# Minibinder mutations against an SH3 domain-containing protein

Target, an SH3 domain-containing protein: MLTLLSALTTADAPKVTVATTYIDVHTGPGKGYPIFHIVEKDEAITLEKRRTDWIKITTRRGKTGWIHVDSLANTLDRTGQAPDIRAPGREDYGERRWELGFAGGDFDGADSLGLNLGFRFTEHLTADLRLSQSTGQFSDSRIASIGLMHQPFPDWWVSPYFRLGTGQIRIQPSATLVEAEDREDNLFQTSLGAYVYLTRRFFLRLEMTQHQILTSRDTNEEVNEWQLGFNVYF

Starting minibinder: GKKLQIYIFHIKFNDPDDSVEFNVVIVEPVKEDGGKSSGEILYDILMIMKFILGKNDSDVPFSVDEKIIEVN

Modelled complex:
Amino acid sequence: MLTLLSALTTADAPKVTVATTYIDVHTGPGKGYPIFHIVEKDEAITLEKRRTDWIKITTRRGKTGWIHVDSLANTLDRTGQAPDIRAPGREDYGERRWELGFAGGDFDGADSLGLNLGFRFTEHLTADLRLSQSTGQFSDSRIASIGLMHQPFPDWWVSPYFRLGTGQIRIQPSATLVEAEDREDNLFQTSLGAYVYLTRRFFLRLEMTQHQILTSRDTNEEVNEWQLGFNVYF
Amino acid sequence: GKKLQIYIFHIKFNDPDDSVEFNVVIVEPVKEDGGKSSGEILYDILMIMKFILGKNDSDVPFSVDEKIIEVN
């Protein structure tokens, strides 16, 4: 299922001219990315690359963005003919597979701050590493965890996900003259959240997590956390 | 009255195609117990992000500018 559009990966990018009134240019490859620019009739654009149904373009003035492949019906090539787009080529499943971000939120009533690093294995699956710290009235808590995140609709502007994670929590009580020992417990995490894409590289992360802290055989502790984060693909 | 401190982090991601720029503001009481404040923790997080993004062959310039204001 490869086409002339896939040839853009090997040579000069083809140039086309907008034949109708305008083409909307989005900040990323999806309907959920906002439109930030239009390309008007008779304006030339360069077709740079394709991701699924979206094509990255560059205008004559150097602006870049994404158009839907259906918009190519509104363009003409150098010969005055519509570009051949019938058989899209193999796509890179993501130009950037790594993500990095920070988040703030509420961990059982205490303020929390965190750092996350993730790697996207497939279009729908990401593995991540998270480090966070919560500042409470009587103690500080630190969590280090790994997890697996599933995005069933990764191309949506608001893209929901589910995450399962596991790791450790270290609780450091406020010190006194009597030396208090730190607690370290294993925990499991179940999370529901959403990515909100600002551009194709930069996005917000909204998340609710239930932590199950394994303290002893007699009891487990359940702690709810919510987070608002800012992430970048790189 | 009790003192408050305000951390203002101006964060910029700038690359040729996309840029995002915003502020994160933390308002908190001044801590005297020797532990790190939320502003200090966020600064550390942002420095780790800056190191990671700066060391990779990433084409995303990342900068952070910190401003601290005390309010009585």

All structures and effects on binding described here were computed rather than measured, and reflect how a structure prediction model judged each interface.

## Design 1: Leu42Pro

Leu42Pro, in the binder's helix, scored far below the starting design, which served as the parent sequence. Leucine had rested against target Phe102 and Leu113, and the variant could not be placed reliably. Proline lacks a backbone amide hydrogen, so it probably disturbed the helix while also removing hydrophobic surface.

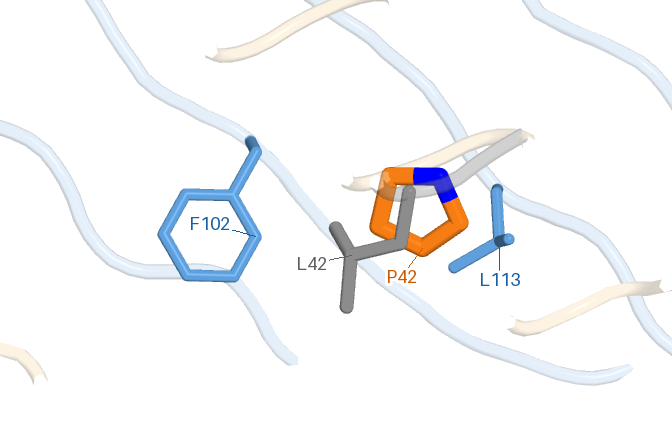
Leu42Pro beside target Phe102 and Leu113, with the old side chain gray, the new one orange and target residues blue. The close-ups each come from a single predicted structure, whose polar contacts are dashed; only those that persist from model to model count as bonds in the text.

## Design 2: Ile48Tyr/Asn56Ile

The predicted effect of Ile48Tyr/Asn56Ile was strongly negative. Helix residue Ile48 had met target Leu115, and loop residue Asn56 had met target Phe234. No dependable binding arrangement emerged, leaving it unclear whether the bulky tyrosine, the loss of a polar loop residue, or both were responsible.

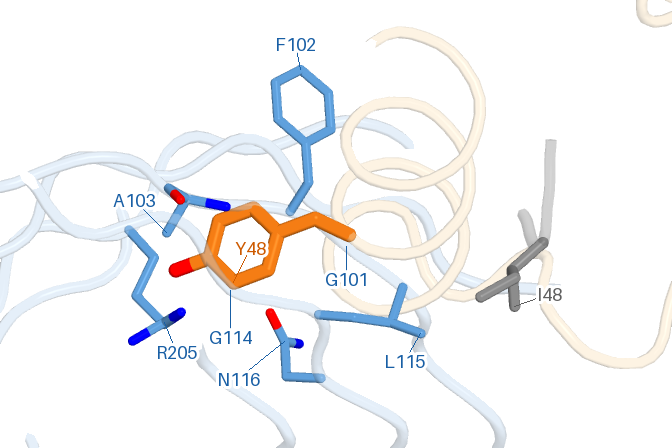
Ile48Tyr near target Phe102, Gly114 and Leu115.

## Design 3: Phe13Ile

Phe13Ile, in the binder's first strand, scored below the parent sequence. Phenylalanine had reached target Phe202 and Phe230, whereas isoleucine kept only Phe202. Poorer coverage of this aromatic patch was a likely cause.

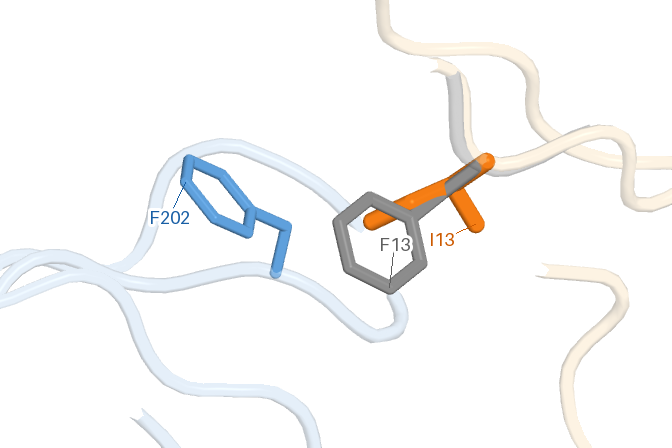
Phe13Ile beside target Phe202.

## Design 4: Val20Met

In the binder's second strand, Val20Met had a large negative predicted effect. Valine had nestled against target Phe202 and Phe230, but with methionine the binder's placement became uncertain. Both residues are hydrophobic, so valine's compact, strand-favoring shape may have mattered.

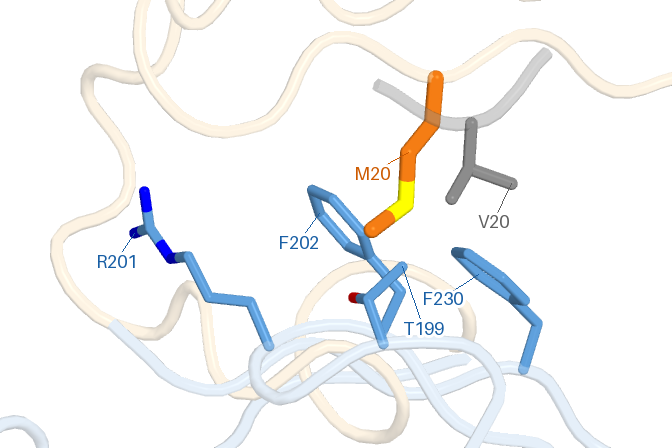
Val20Met near target Thr199, Phe202 and Phe230.

## Design 5: Ser38Gln/Asn56Trp

The design carrying Ser38Gln/Asn56Trp scored far below the parent sequence. Ser38, in the binder's helix, had only grazed target Leu113, while binder Asn56 had lain against target Phe234. Both replacements added bulk, but without a trustworthy model of the complex or separate mutations, neither could be blamed.

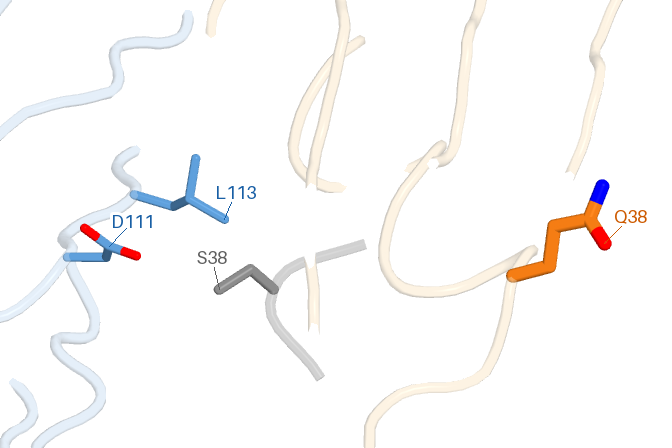
Ser38Gln near target Asp111 and Leu113.

## Design 6: Asp18Asn

For Asp18Asn, in the second strand, the predicted effect was strongly negative. Aspartate had contacted target Thr199, and the variant gave no reliable complex. Asparagine is similar in size but neutral, suggesting that negative charge was useful near target Arg200 and Arg201.

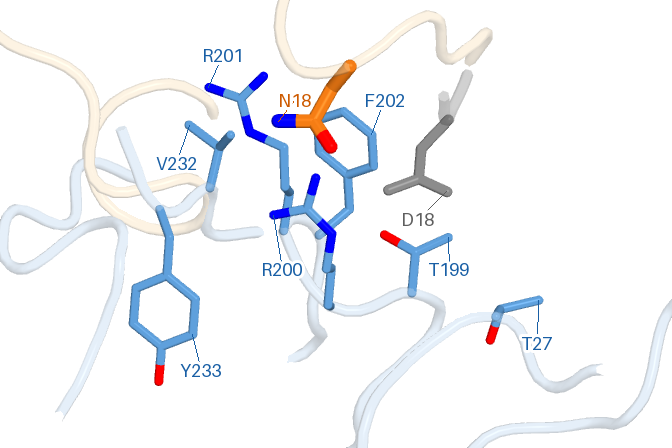
Asp18Asn with target Thr199, Arg200, Arg201 and Phe202.

## Design 7: Ile41Thr/Met49Leu

The helix mutations Ile41Thr/Met49Leu scored far below the parent sequence. Binder Ile41 had touched target Leu113 and Gln133, and binder Met49 had stretched across target Leu100, Gly101, Phe102 and Leu115. The variant's position was unresolved. Threonine's polarity and leucine's shorter reach could each have weakened this hydrophobic face.

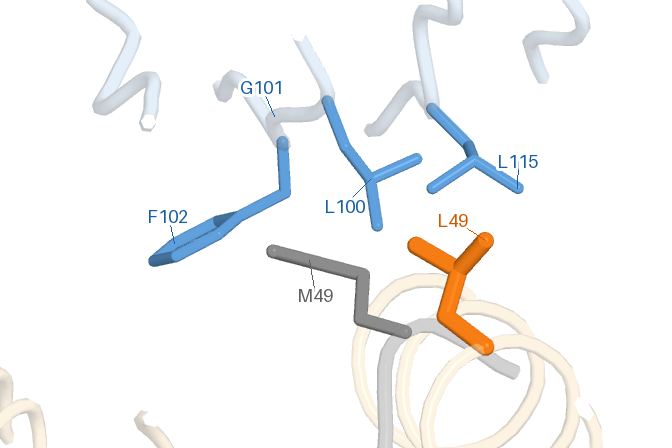
Met49Leu with target Leu100, Gly101, Phe102 and Leu115.

## Design 8: Ile45Leu

Ile45Leu, also in the helix, had a negative predicted effect. Leucine retained the contacts with target Leu113, Gly114 and Leu115, but the binder shifted. Its Met49 left target Leu115, and its Asp17 and Asp59 lost their respective salt bridges to target Arg200 and Arg96. Moving a side-chain branch apparently altered the fit well beyond the mutated site.

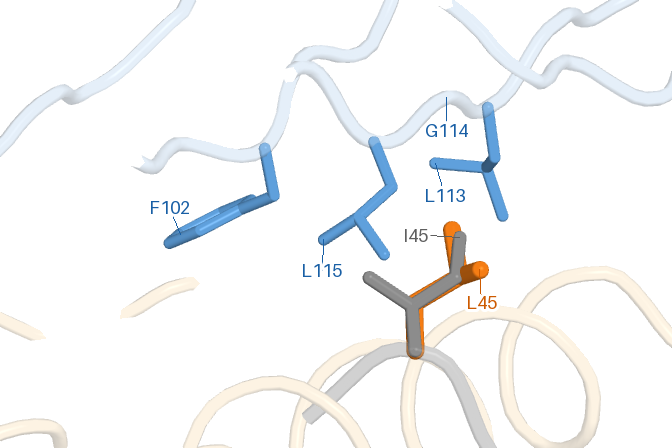
Ile45Leu with target Phe102, Leu113, Gly114 and Leu115.

## Design 9: Val20His/Met49Leu

Val20His/Met49Leu scored far below the parent sequence. It put a larger, polar ring where valine had met target Phe202 and Phe230, and shortened the side chain lying over target Gly101. No credible complex was obtained, and the contributions of the two mutations could not be separated.

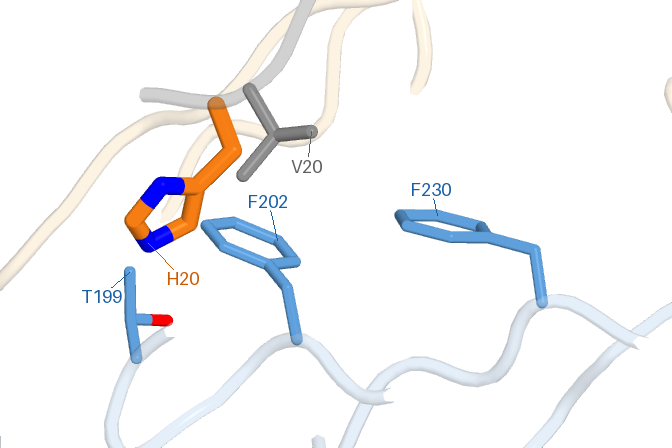
Val20His near target Thr199, Phe202 and Phe230.

## Design 10: Phe13Val/Asn14Ser

The predicted effect of Phe13Val/Asn14Ser, in the first strand, was positive. Valine preserved the contacts with target Phe202 and Phe230, and serine brushed Phe202, whereas asparagine had made no consistent contact. Some interactions disappeared, including that of binder Leu53 with target Val232. The contacts did not clearly explain the gain, and neither mutation could be credited alone. Both were carried into the new parent sequence.

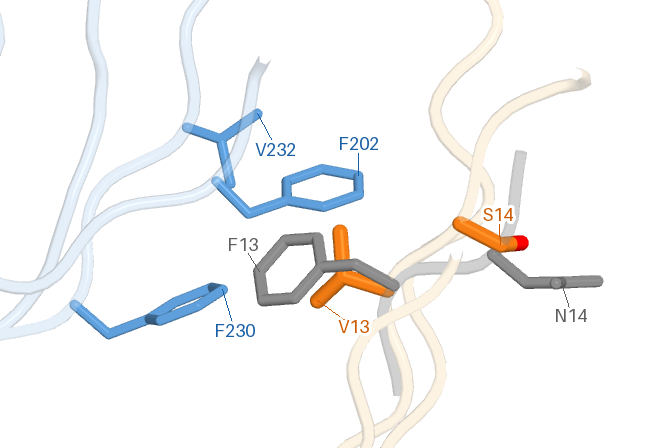
Phe13Val/Asn14Ser with target Phe202, Phe230 and Val232.

## Design 11: Ser38Met

Ser38Met scored above the parent sequence. In that parent, serine had formed a hydrogen bond to target Thr135. Methionine instead lay along target Asp111, Ser112, Leu113 and Ser134, and its long, flexible chain probably buried enough surface to outweigh the lost bond.

Elsewhere, binder Ile45 reached target Phe102, binder Leu53 regained target Val232, and binder Ser58 formed a hydrogen bond to target Arg201. Losses included binder Ile11 against target Phe102 and binder Val20 against target Phe230. Met38 joined Val13 and Ser14 in the parent sequence.

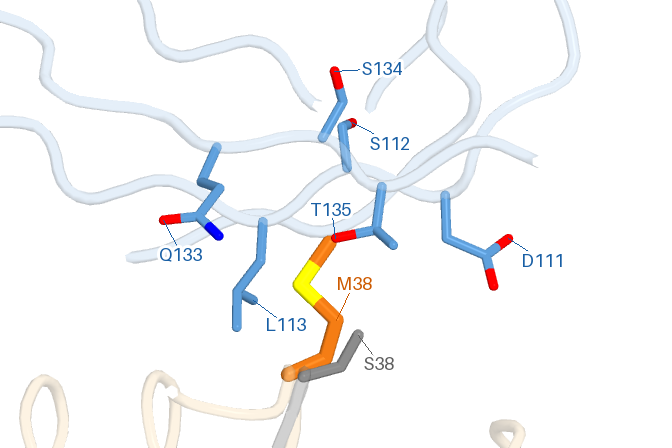
Ser38Met with target Asp111, Ser112, Leu113, Ser134 and Thr135.

## Design 12: Val20Asn

Val20Asn had a strongly negative predicted effect. Valine in this parent sequence contacted target Leu198 and Phe202, and the variant had no well-defined placement. A polar amide was probably a poor match for these nonpolar side chains, and asparagine also favors strands less than valine does.

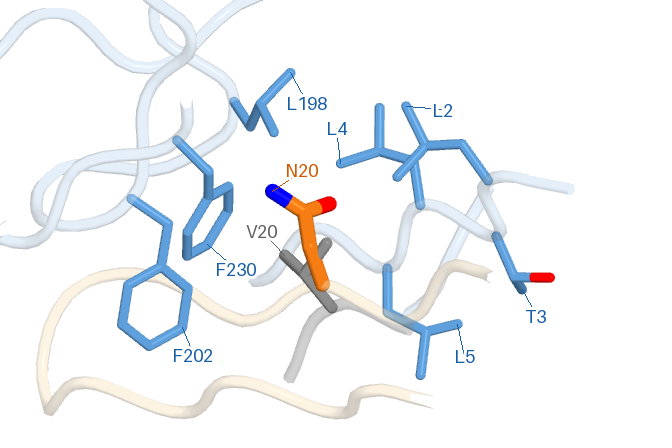
Val20Asn near target Leu198, Phe202 and Phe230.

## Design 13: Ile48Leu/Met49Tyr

With Ile48Leu/Met49Tyr, the design scored far below the parent sequence. Position 48 remained in marginal contact with target Leu115. Tyrosine kept methionine's contacts with target Leu100, Gly101 and Phe102 and added a hydrogen bond to the backbone of target Phe230. However, the binder moved: its Val24 left target Phe102, its Ile41 left target Gln133, and its Lys31 lost a salt bridge to target Asp140. Accommodating the ring may have cost more than the bond supplied, although Ile48Leu could also have contributed.

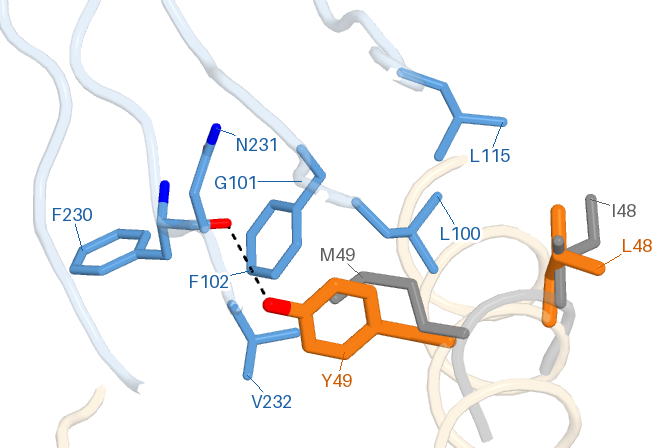
Ile48Leu/Met49Tyr with target Leu100, Phe102, Leu115 and Phe230.

## Design 14: Val13Phe/Asn56Leu

The predicted effect of Val13Phe/Asn56Leu was large and negative. Phenylalanine kept target Phe202 but lost Phe230, while leucine retained asparagine's contact with target Phe234. Amid other gains and losses, binder Ile52 left target Phe234 and binder Ser58 lost its bond to target Arg201. Phenylalanine had reached target Phe230 in the starting design, so its fit seemed to depend on the surrounding sequence.

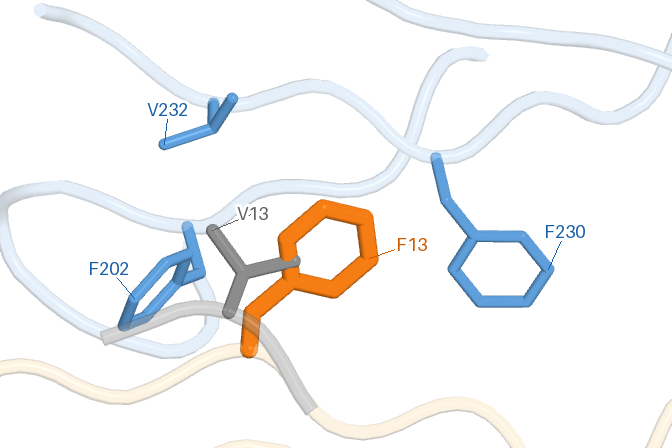
Val13Phe with target Phe202, Phe230 and Val232.

## Design 15: Val13Met

Val13Met scored below the parent sequence. Methionine stayed against target Phe202 but exchanged Phe230 for Val232. Helix contacts rearranged, and the hydrogen bond from binder Ser58 to target Arg201 disappeared. As with Phe13Ile, the decline accompanied a loss of target Phe230, suggesting that spanning the aromatic patch mattered more than hydrophobicity alone.

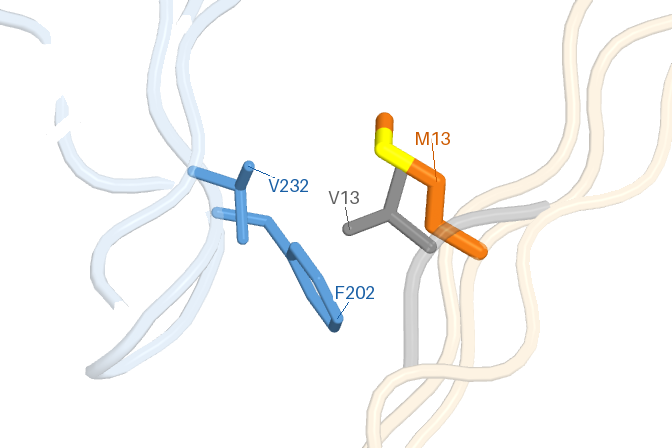
Val13Met with target Phe202 and Val232.

## Design 16: Met38Phe/Leu46Asn

Together, the helix mutations Met38Phe/Leu46Asn had a strongly negative predicted effect. Methionine had covered the surface around target Leu113, and leucine had contacted target Phe102. The variant could not be positioned with confidence. A rigid ring at 38, a polar amide at 46, or both may have spoiled the fit.

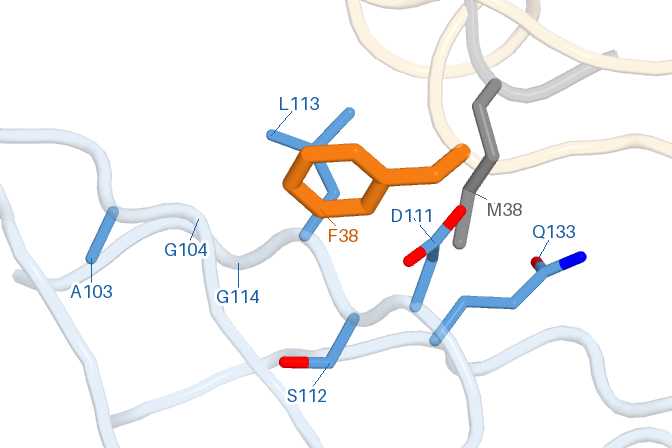
Met38Phe near target Asp111, Ser112, Leu113 and Gln133.

## Phe13Val/Asn14Ser/Ser38Met

Design 11, carrying Phe13Val/Asn14Ser/Ser38Met, was the best of the series. It scored far above the starting design, and its interface was predicted with confidence.

Final sequence: GKKLQIYIFHIKVSDPDDSVEFNVVIVEPVKEDGGKSMGEILYDILMIMKFILGKNDSDVPFSVDEKIIEVN

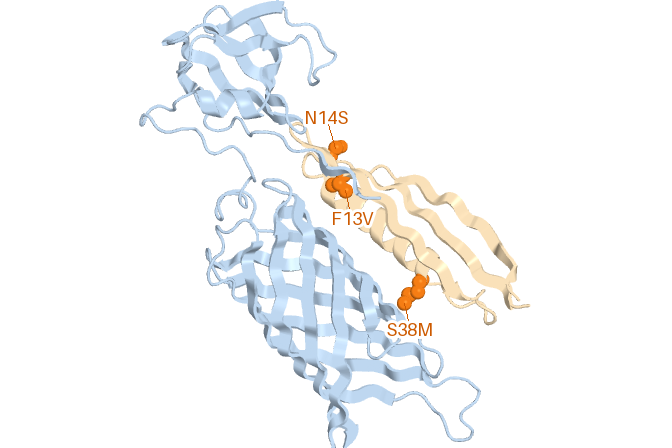
The final complex, with the target pale blue, the binder pale orange and the Phe13Val/Asn14Ser/Ser38Met side chains as orange spheres.

## What the predictions favored

The predictions favored a broad hydrophobic face against the target's strands. On the binder's helix, Ile41, Leu42, Ile45, Leu46, Met49, Ile52 and Leu53 together covered target Leu100, Phe102, Leu113, Leu115 and Phe234. Flexible methionine at 38 extended that face toward target Asp111 and Ser134.

On the binder's strands, the preferred arrangement placed compact valines at 13 and 20 against target Phe202, with Ser14 alongside and Phe22 and Val24 against target Phe102. Polar residues completed the interface: binder Asp15 and Ser58 engaged target Arg201, binder Asp18 lay against target Thr199, and binder Lys31 paired with target Asp140.

The predictions disfavored proline at 42, neutralizing Asp18, longer or polar residues at 20, and isoleucine or methionine at 13. Even Ile45Leu scored lower, so shape appeared to matter as well as hydrophobicity. Replacements at 41, 46, 48, 49 and 56 also warranted caution, although they were tested only in pairs.